# Editing a minibinder against an NC10 ATPase domain protein

The starting design was a 91-residue minibinder that laid its first strand alongside a strand of the target, a histidine kinase/HSP90-like ATPase domain-containing protein from unclassified candidate division NC10. All structures and binding effects were predicted by computer, not measured.

Target sequence: MTQGLEPLPSQVGEIHLGMALERVLTCLGNVLFDEFPFVGGTTCIRHTLDPGSSPFESVTYCFAEERLFSVIWENATTDPLASSIARFGPPALRRDQGGGAGLAFLEHRWQQGDVDFIVTDFPGQDGTHSFAVEMCDARVKRGLALQTQAAEGGMGDTP

Starting binder sequence: MSEKKDSPHIRLLFKYKEPIETIIEKAEEVIEEVEEELGIDLELTIEEIGEPDDEGNPGLARLFIKGDEDVDLEELLKKLKDKLKKKLGAQ

The predicted pose of the binder on its target:
Amino acid sequence: MTQGLEPLPSQVGEIHLGMALERVLTCLGNVLFDEFPFVGGTTCIRHTLDPGSSPFESVTYCFAEERLFSVIWENATTDPLASSIARFGPPALRRDQGGGAGLAFLEHRWQQGDVDFIVTDFPGQDGTHSFAVEMCDARVKRGLALQTQAAEGGMGDTP
Amino acid sequence: MSEKKDSPHIRLLFKYKEPIETIIEKAEEVIEEVEEELGIDLELTIEEIGEPDDEGNPGLARLFIKGDEDVDLEELLKKLKDKLKKKLGAQ
């Protein structure tokens, strides 16, 4: 059944989950990055990718306590889903989010140990699709989601 | 407690080998150009995180750029990055 399938990645080149921010910056040849805060006091950095050399427009690296917990490749027009299924088998979880007032997406998640691999499909208004791919530390990611829920959820229920 | 800087602002990291004073001058020139082109007021703060060393390793600086709440951050970021690459990237 799973014979010949690849393990989920926890690194790209020399950059691996858990790596210190300083080391990630050293490994990257880029000289300019966006830096933006995320929930729970985490920080992300982002750089653009050359359209001629990558199907993705940008890569984001996210850090908790200056340790890398997530790498996100963003805005691909080339479909990464079929190749991911071929490499890792069917995803363990599929989550469908309708548009409404927010962004519509279809999430496919693979899970092995503490590593999640996530392919998100964003359907466009004209039937085109863009995709994001994420490699992340599931424990850190879940902890951050719980922090966000605690900060927001209770306020909406009190009159 | 740490001093967190939420939105609305832009934070950029920049590796550099020139004196920090040169980086500051060039960044300020870019800010003035963007202010003029977009008709907005911007506030620039630069934090030196690490200095260039004698072994050829670059320094690291953080640029904080803050505008009014009605600034289109996406457009601002694109213009800033393009101009900063030209002014600071030195071919």
């Amino acid at each position: 059944m799973t014979q010949g399938l690849e393990p989920l990645p926890s690194q790209v080149g020399e950059i691996h989950l858990g790596m210190a921010l300083e080391r990630v910056l050293t490994c990257l040849g880029n000289v300019l990055f966006d830096e933006f805060p995320f929930v729970g006091g985490t920080t992300c950095i982002r750089h653009t990718l050359d359209p001629g050399s990558s199907p993705f427009e940008s890569v984001t690296y996210c850090f908790a306590e200056e340790r890398l917990f997530s790498v996100i490749w963003e805005n691909a027009t080339t479909d990464p889903l079929a190749s991911s299924i071929a490499r890792f088998g069917p995803p363990a979880l599929r989550r469908d989010q309708g548009g409404g007032a927010g962004l519509a997406f279809l999430e496919h998640r693979w899970q092995q140990g503490d590593v999640d691999f996530i392919v998100t499909d964003f359907p466009g208004q004209d039937g085109t699709h863009s995709f994001a791919v994420e490699m992340c530390d599931a424990r850190v990611k879940r902890g951050l989601a719980l922090q966000t829920q605690a900060a927001e959820g209770g306020m909406g229920d009190t009159p | 407690m740490s001093e967190k800087k939420d939105s609305p602002h832009i934070r950029l990291l920049f590796k550099y080998k020139e004196p920090i004073e040169t980086i500051i001058e060039k960044a300020e020139e870019v800010i003035e150009e963007v202010e003029e082109e977009l008709g907005i007021d911007l506030e620039l703060t630069i934090e030196e995180i690490g200095e260039p060393d004698d072994e050829g390793n670059p320094g690291l600086a953080r640029l904080f750029i803050k505008g009014d709440e009605d600034v289109d951050l996406e457009e601002l970021l694109k213009k800033l990055k393009d101009k900063l690459k030209k002014k600071l990237g030195a071919q």

Binder Arg11, Leu13 and Lys15 formed backbone hydrogen bonds with target Glu35, Phe33 and Val31, respectively. On one face of this pairing, binder Leu13 met target Phe33, Lys15 and Leu60 reached the target helix at Leu25, and Arg62 formed a salt bridge with target Glu35. On the other, binder Leu12, Phe14, Lys81 and Lys85 surrounded target Leu32, with Lys81 also bridging to target Asp34.

Each candidate was made from, and compared with, the best design so far, called the parent. All edits are to the binder.

## Lys15Leu

The predicted call on Lys15Leu was no real difference, and the parent stayed. This first-strand lysine had donated hydrogen bonds to the target backbone at Leu25, Leu28 and Asn30. Leucine gave these up but kept the backbone bond to Val31 and rested against Leu25 and Phe33. Nonpolar contact may have compensated for the lost bonds.

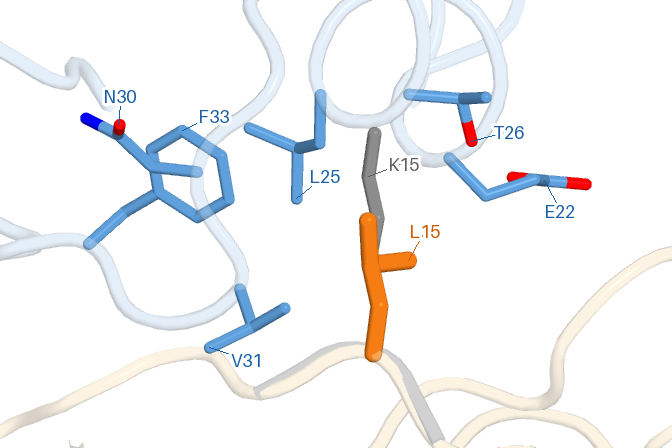
Lys15Leu near target Leu25, Val31 and Phe33, with the old binder laid onto the new pose; in close-ups the old side chain is gray, the new one orange and the target's residues blue. The close-ups each come from a single predicted structure, whose polar contacts are dashed; the discussion ignores those that don't recur across predictions.

## Leu13Phe and Lys81Arg

What Leu13Phe with Lys81Arg produced was weaker predicted binding, so neither was kept. Phe13 still met target Phe33 but lost Glu35. In the second helix, Arg81 retained the salt bridge to target Asp34 and added a hydrogen bond to Thr48. Meanwhile, binder Lys15 lost its bonds to target Leu28, Asn30 and Val31. The bulky ring may have disturbed the strand pairing, although neither edit was tested alone.

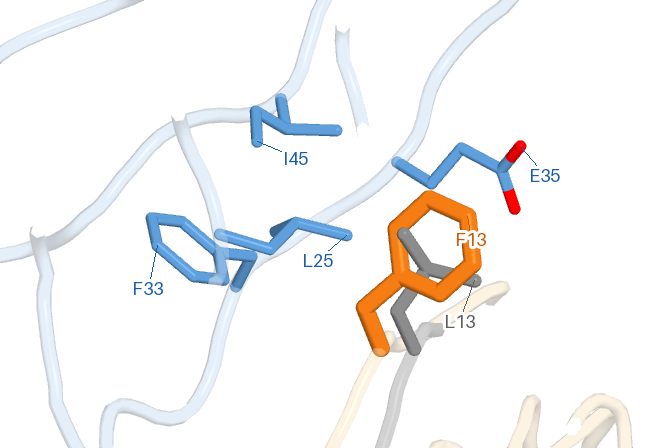
Leu13Phe beside target Leu25, Phe33, Glu35 and Ile45.

## Leu13Glu

All told, the Leu13Glu variant was predicted to bind far more weakly and was dropped. It had no reliable bound position. Leucine had lain against target Phe33 and Glu35, so the edit probably forced a carboxylate into nonpolar surroundings next to another negative charge.

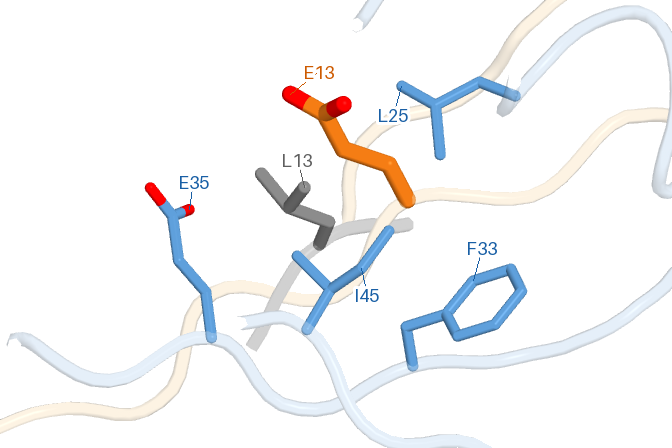
Leu13Glu among target Leu25, Phe33, Glu35 and Ile45.

## Leu12Arg, Leu60Ala and Lys81Phe

Combining Leu12Arg, Leu60Ala and Lys81Phe led to a large loss of predicted affinity, and the parent stood. The candidate could not be placed with confidence. The edits put a charge beside target Leu32, shortened the third-strand side chain that reached Leu25, and removed the salt bridge to Asp34. Their individual costs could not be separated.

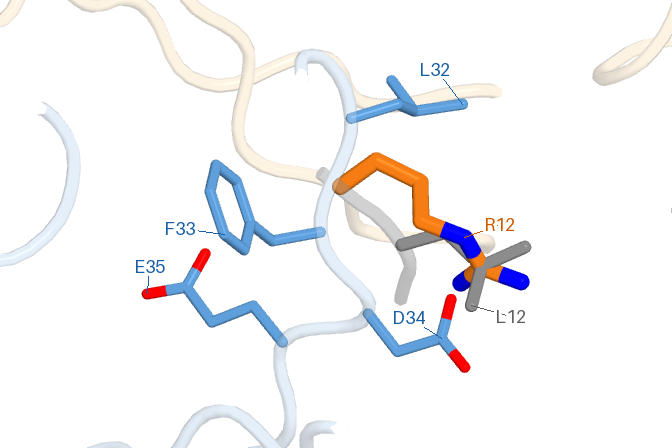
Leu12Arg near target Leu32, Phe33, Asp34 and Glu35.

## Arg11His

When introduced into this binder, Arg11His impaired predicted binding and was discarded. The backbone bond to target Glu35 survived, but the side chain no longer lay against that residue. Arginine's length and positive charge probably suited the glutamate better than a short, mostly neutral histidine.

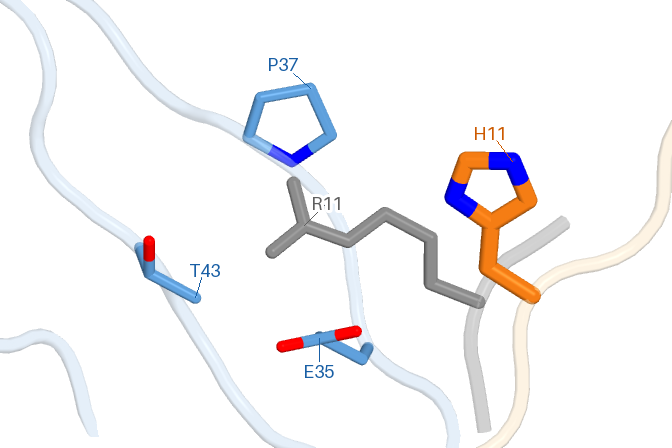
Arg11His near target Glu35, Pro37 and Thr43.

## Leu12Met and Lys15Asn

For Leu12Met with Lys15Asn, the predicted call was little change, leaving the parent in place. Met12 kept target Leu32 but lost Asp34. Asn15 bonded to the target backbone at Leu25 and Gly29 while losing Val31, and binder Lys85 gained a salt bridge to target Asp50. Together with Lys15Leu, this suggested that position 15 did not need a charge.

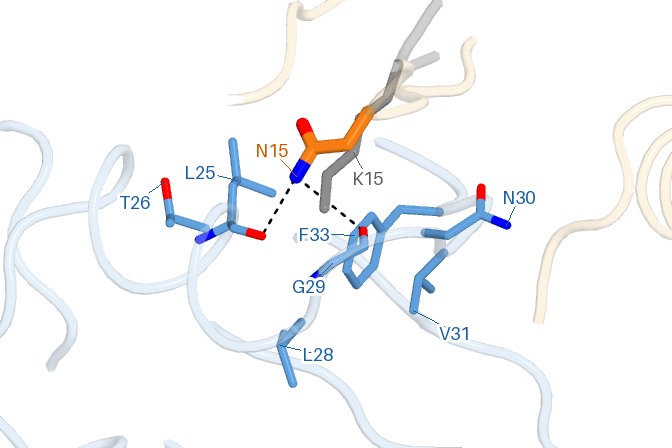
Lys15Asn beside target Leu25, Gly29, Asn30 and Val31.

## Leu13Tyr

What Leu13Tyr produced was much weaker predicted binding, and it was set aside. No dependable complex emerged. The space beside target Phe33 that had held leucine was probably too tight for an aromatic ring and poorly suited to a hydroxyl, a reading consistent with the phenylalanine candidate.

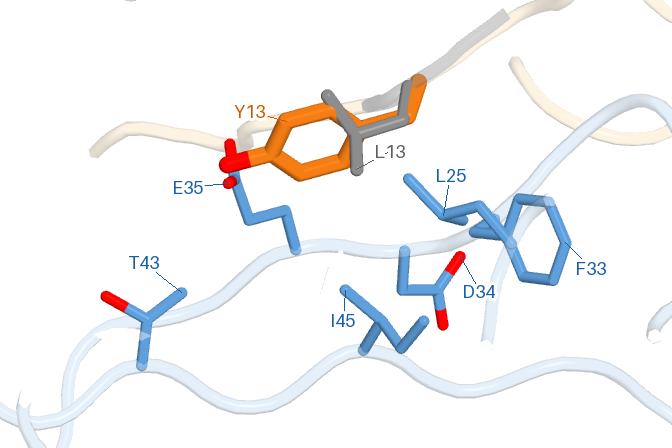
Leu13Tyr near target Leu25, Phe33 and Ile45, with the variant laid onto the earlier design's pose.

## Leu60Ile

Overall, the Leu60Ile variant was predicted to bind more strongly and became the parent. Both side chains touched target Leu25, and binder Lys15 lost its side-chain contact with target Val31, so the contacts did not explain the gain. Isoleucine branches close to the backbone and generally favors strands, which may have steadied the binder's third strand.

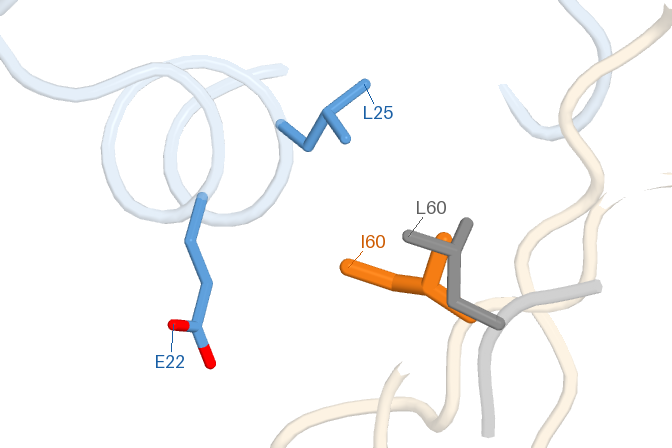
Leu60Ile facing target Glu22 and Leu25.

## Leu13Phe and Lys81Pro

Leu13Phe with Lys81Pro gave a steep loss of predicted affinity and was not kept. The binding mode became uncertain. In the parent, Leu13 had touched target Leu25, Phe33 and Glu35, and Lys81 had met Leu32 and Asp34. The ring may again have crowded its site, while proline, lacking a backbone NH, could have distorted the second helix.

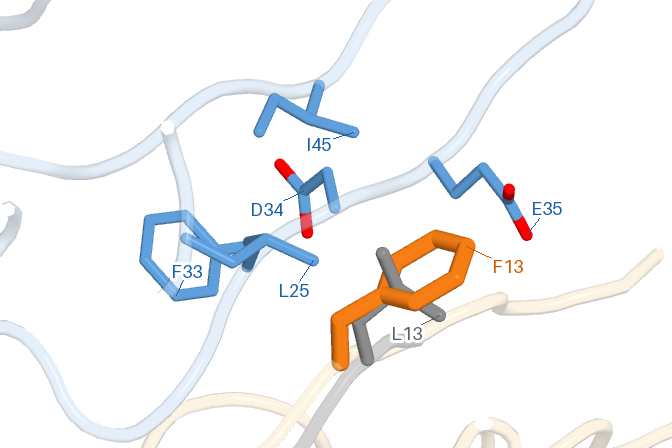
Leu13Phe near target Leu25, Phe33 and Glu35, with the variant laid onto the earlier design's pose.

## Ala90Leu

Introduced into the parent, Ala90Leu improved predicted binding and was carried forward. Alanine in the C-terminal loop had made no lasting contact, whereas leucine settled against target Asn30 and Leu32. Neighboring Gln91 gained backbone hydrogen bonds to the same residues. The larger nonpolar side chain apparently anchored the tail, outweighing contacts lost by binder Leu13 and Phe14.

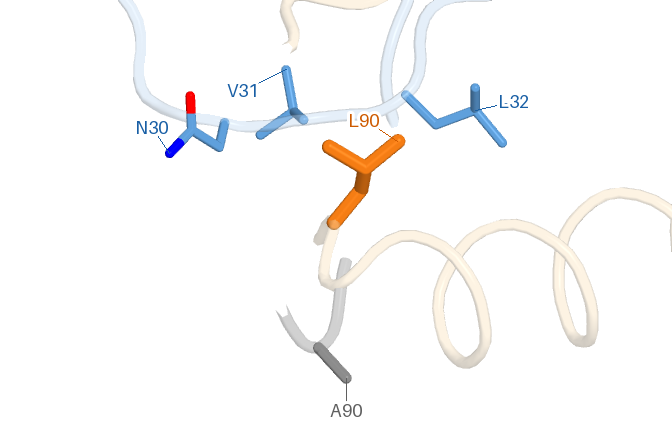
Ala90Leu beside target Asn30, Val31 and Leu32, with the old binder laid onto the new pose.

## Leu13Ile, Phe14Leu and Leu77Phe

The predicted call on Leu13Ile, Phe14Leu and Leu77Phe together was worse, and the parent stayed. Ile13 added contacts with target Phe33 and Glu35, and Phe77 in the second helix reached Asp34. However, Leu14 only grazed target Leu32, and binder Gln91 lost its backbone bonds. A loosened tail may have outweighed the gains, but no single edit could be blamed.

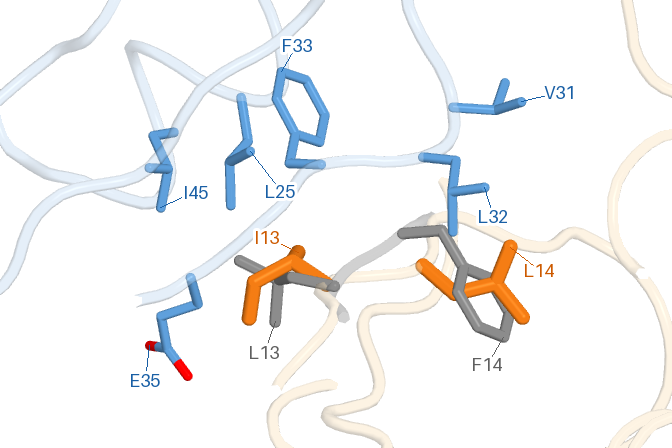
Leu13Ile and Phe14Leu near target Leu25, Val31, Leu32 and Phe33.

## Arg11Asn, Leu12Glu and Lys81Glu

What Arg11Asn, Leu12Glu and Lys81Glu produced was far weaker predicted binding, so all were dropped. No trustworthy arrangement was found. The old side chains had met target Leu32, Asp34 and Glu35. Removing positive charges and adding negative ones beside this acidic stretch probably caused repulsion.

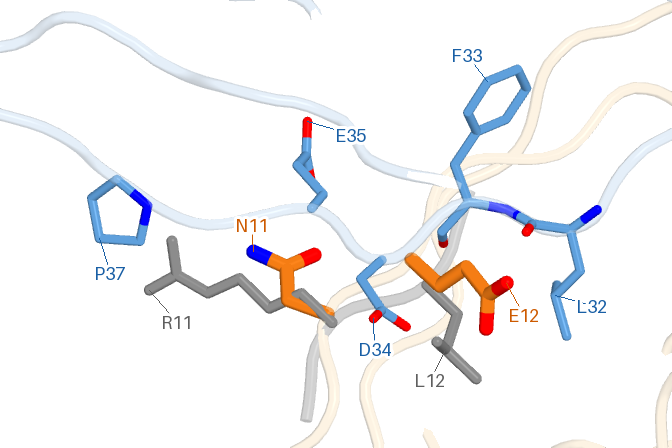
Arg11Asn and Leu12Glu near target Leu32, Asp34 and Glu35, with the variant laid onto the earlier design's pose.

## Phe14Thr

In sum, the Phe14Thr variant was predicted to bind much more weakly and was rejected. Phenylalanine had rested against target Leu32, which threonine scarcely reached. Binder Gln91 also lost its bond to Leu32, and Lys15 its side-chain contact with target Leu25. A small polar residue probably left too little nonpolar bulk between the first strand and the tail.

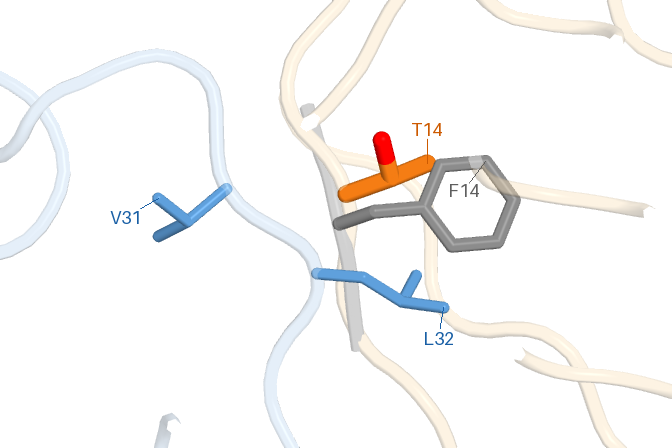
Phe14Thr beside target Val31 and Leu32.

## Phe14Met, Arg62Lys and Lys81His

Phe14Met, Arg62Lys and Lys81His left predicted affinity near parity, and the parent was retained. Lys62 preserved the salt bridge to target Glu35, while His81 replaced the bridge to Asp34 with a hydrogen bond. Met14 only brushed target Leu32, yet the tail kept its bonds. Since threonine had also made little contact, what mattered at position 14 may have been filling space and supporting the tail.

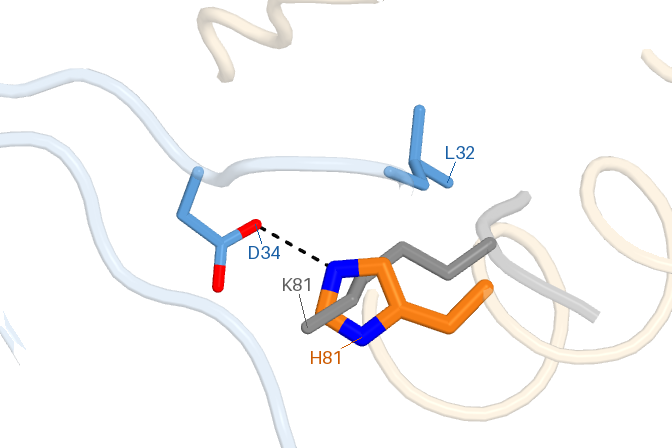
Lys81His near target Leu32 and Asp34.

## Leu12Phe, Leu13Ile and Lys81Asn

Introduced together, Leu12Phe, Leu13Ile and Lys81Asn improved predicted binding, and this candidate became the parent. Phe12 covered target Leu32 and Asp34, as leucine had. Ile13 exchanged contact with target Leu25 for Phe33 and Ile45. Asn81 gave up the salt bridge and hardly met the target, while binder Leu77 reached target Asp34 and Lys85 bonded to the backbone of Thr48.

Closer nonpolar packing may have helped, but the credit belonged to the set, especially as Leu13Ile had also appeared in a weaker candidate. The salt bridge from position 81 was dispensable in this setting.

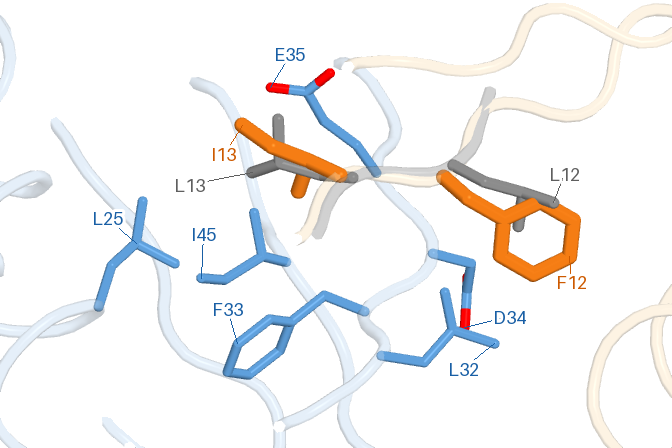
Leu12Phe and Leu13Ile against target Leu32, Phe33, Asp34 and Ile45.

## Gly67Ala

For Gly67Ala, the predicted call was essentially no difference, and glycine stayed. Neither residue made sustained contact from this loop, so the added methyl group presumably had little to act on.

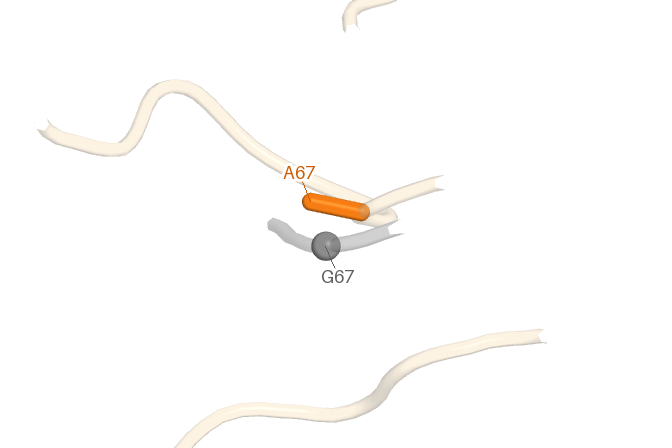
Gly67Ala, with no target residue close enough to be drawn.

## Lys15Leu and Gly89Gln

What Lys15Leu with Gly89Gln produced was tighter predicted binding, and both were kept. Leu15 stayed against target Leu25 and Gly29, losing the hydrogen bond to Leu25 and the contact with Thr26. In the tail, Gly89 had only skimmed target Asn30, whereas Gln89 bonded to it through its backbone. Binder Ile60 also reached target Glu22.

Lys15Leu alone had been neutral, which hinted that a better-secured tail contributed. That test used a different parent, however, so it did not isolate Gly89Gln.

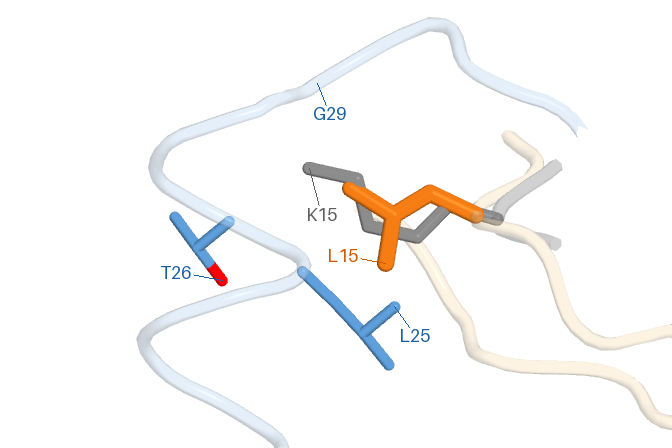
Lys15Leu near target Leu25, Thr26 and Gly29.

## The final design

This last candidate was the best overall, with a confidently modelled interface and far better predicted binding than the start. It carried Leu12Phe, Leu13Ile, Lys15Leu, Leu60Ile, Lys81Asn, Gly89Gln and Ala90Leu.

Final binder sequence: MSEKKDSPHIRFIFLYKEPIETIIEKAEEVIEEVEEELGIDLELTIEEIGEPDDEGNPGIARLFIKGDEDVDLEELLKKLNDKLKKKLQLQ

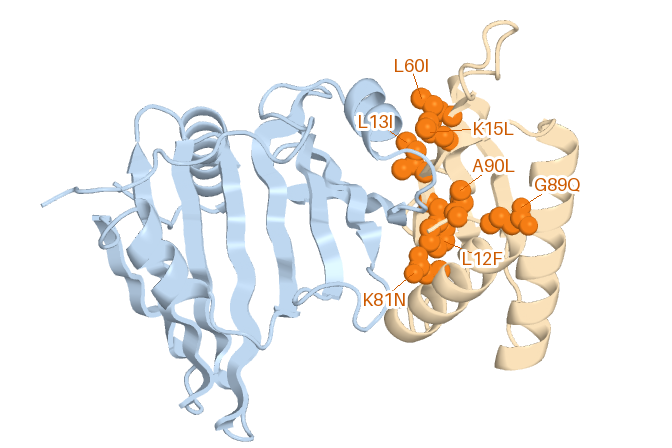
The whole final complex, with the target pale blue, the binder pale orange and the side chains that differ from the start as orange spheres.

## What this target wants from a binder

The predictions favor a binder strand paired with target Phe33 through Glu35, flanked by nonpolar side chains. Toward target Leu25, Phe33 and Ile45, they favor leucine or isoleucine at binder position 13 and isoleucine at 60. Position 15 accepted lysine, asparagine or leucine.

Around target Leu32, they favor large nonpolar residues at binder positions 12 and 14, both phenylalanine in the final design, and leucine at 90, with the tail's backbone bonded to target Asn30 and Leu32. Target Glu35 was well matched by arginine at 11 and a positive residue at 62, while position 81 did not need a charge.

The predictions argue against glutamate or an aromatic ring at 13, a small polar residue at 14, and histidine at 11. On the less direct evidence of combined edits, they also disfavor a charge at 12, added acids near target Asp34 and Glu35, and proline in the second helix.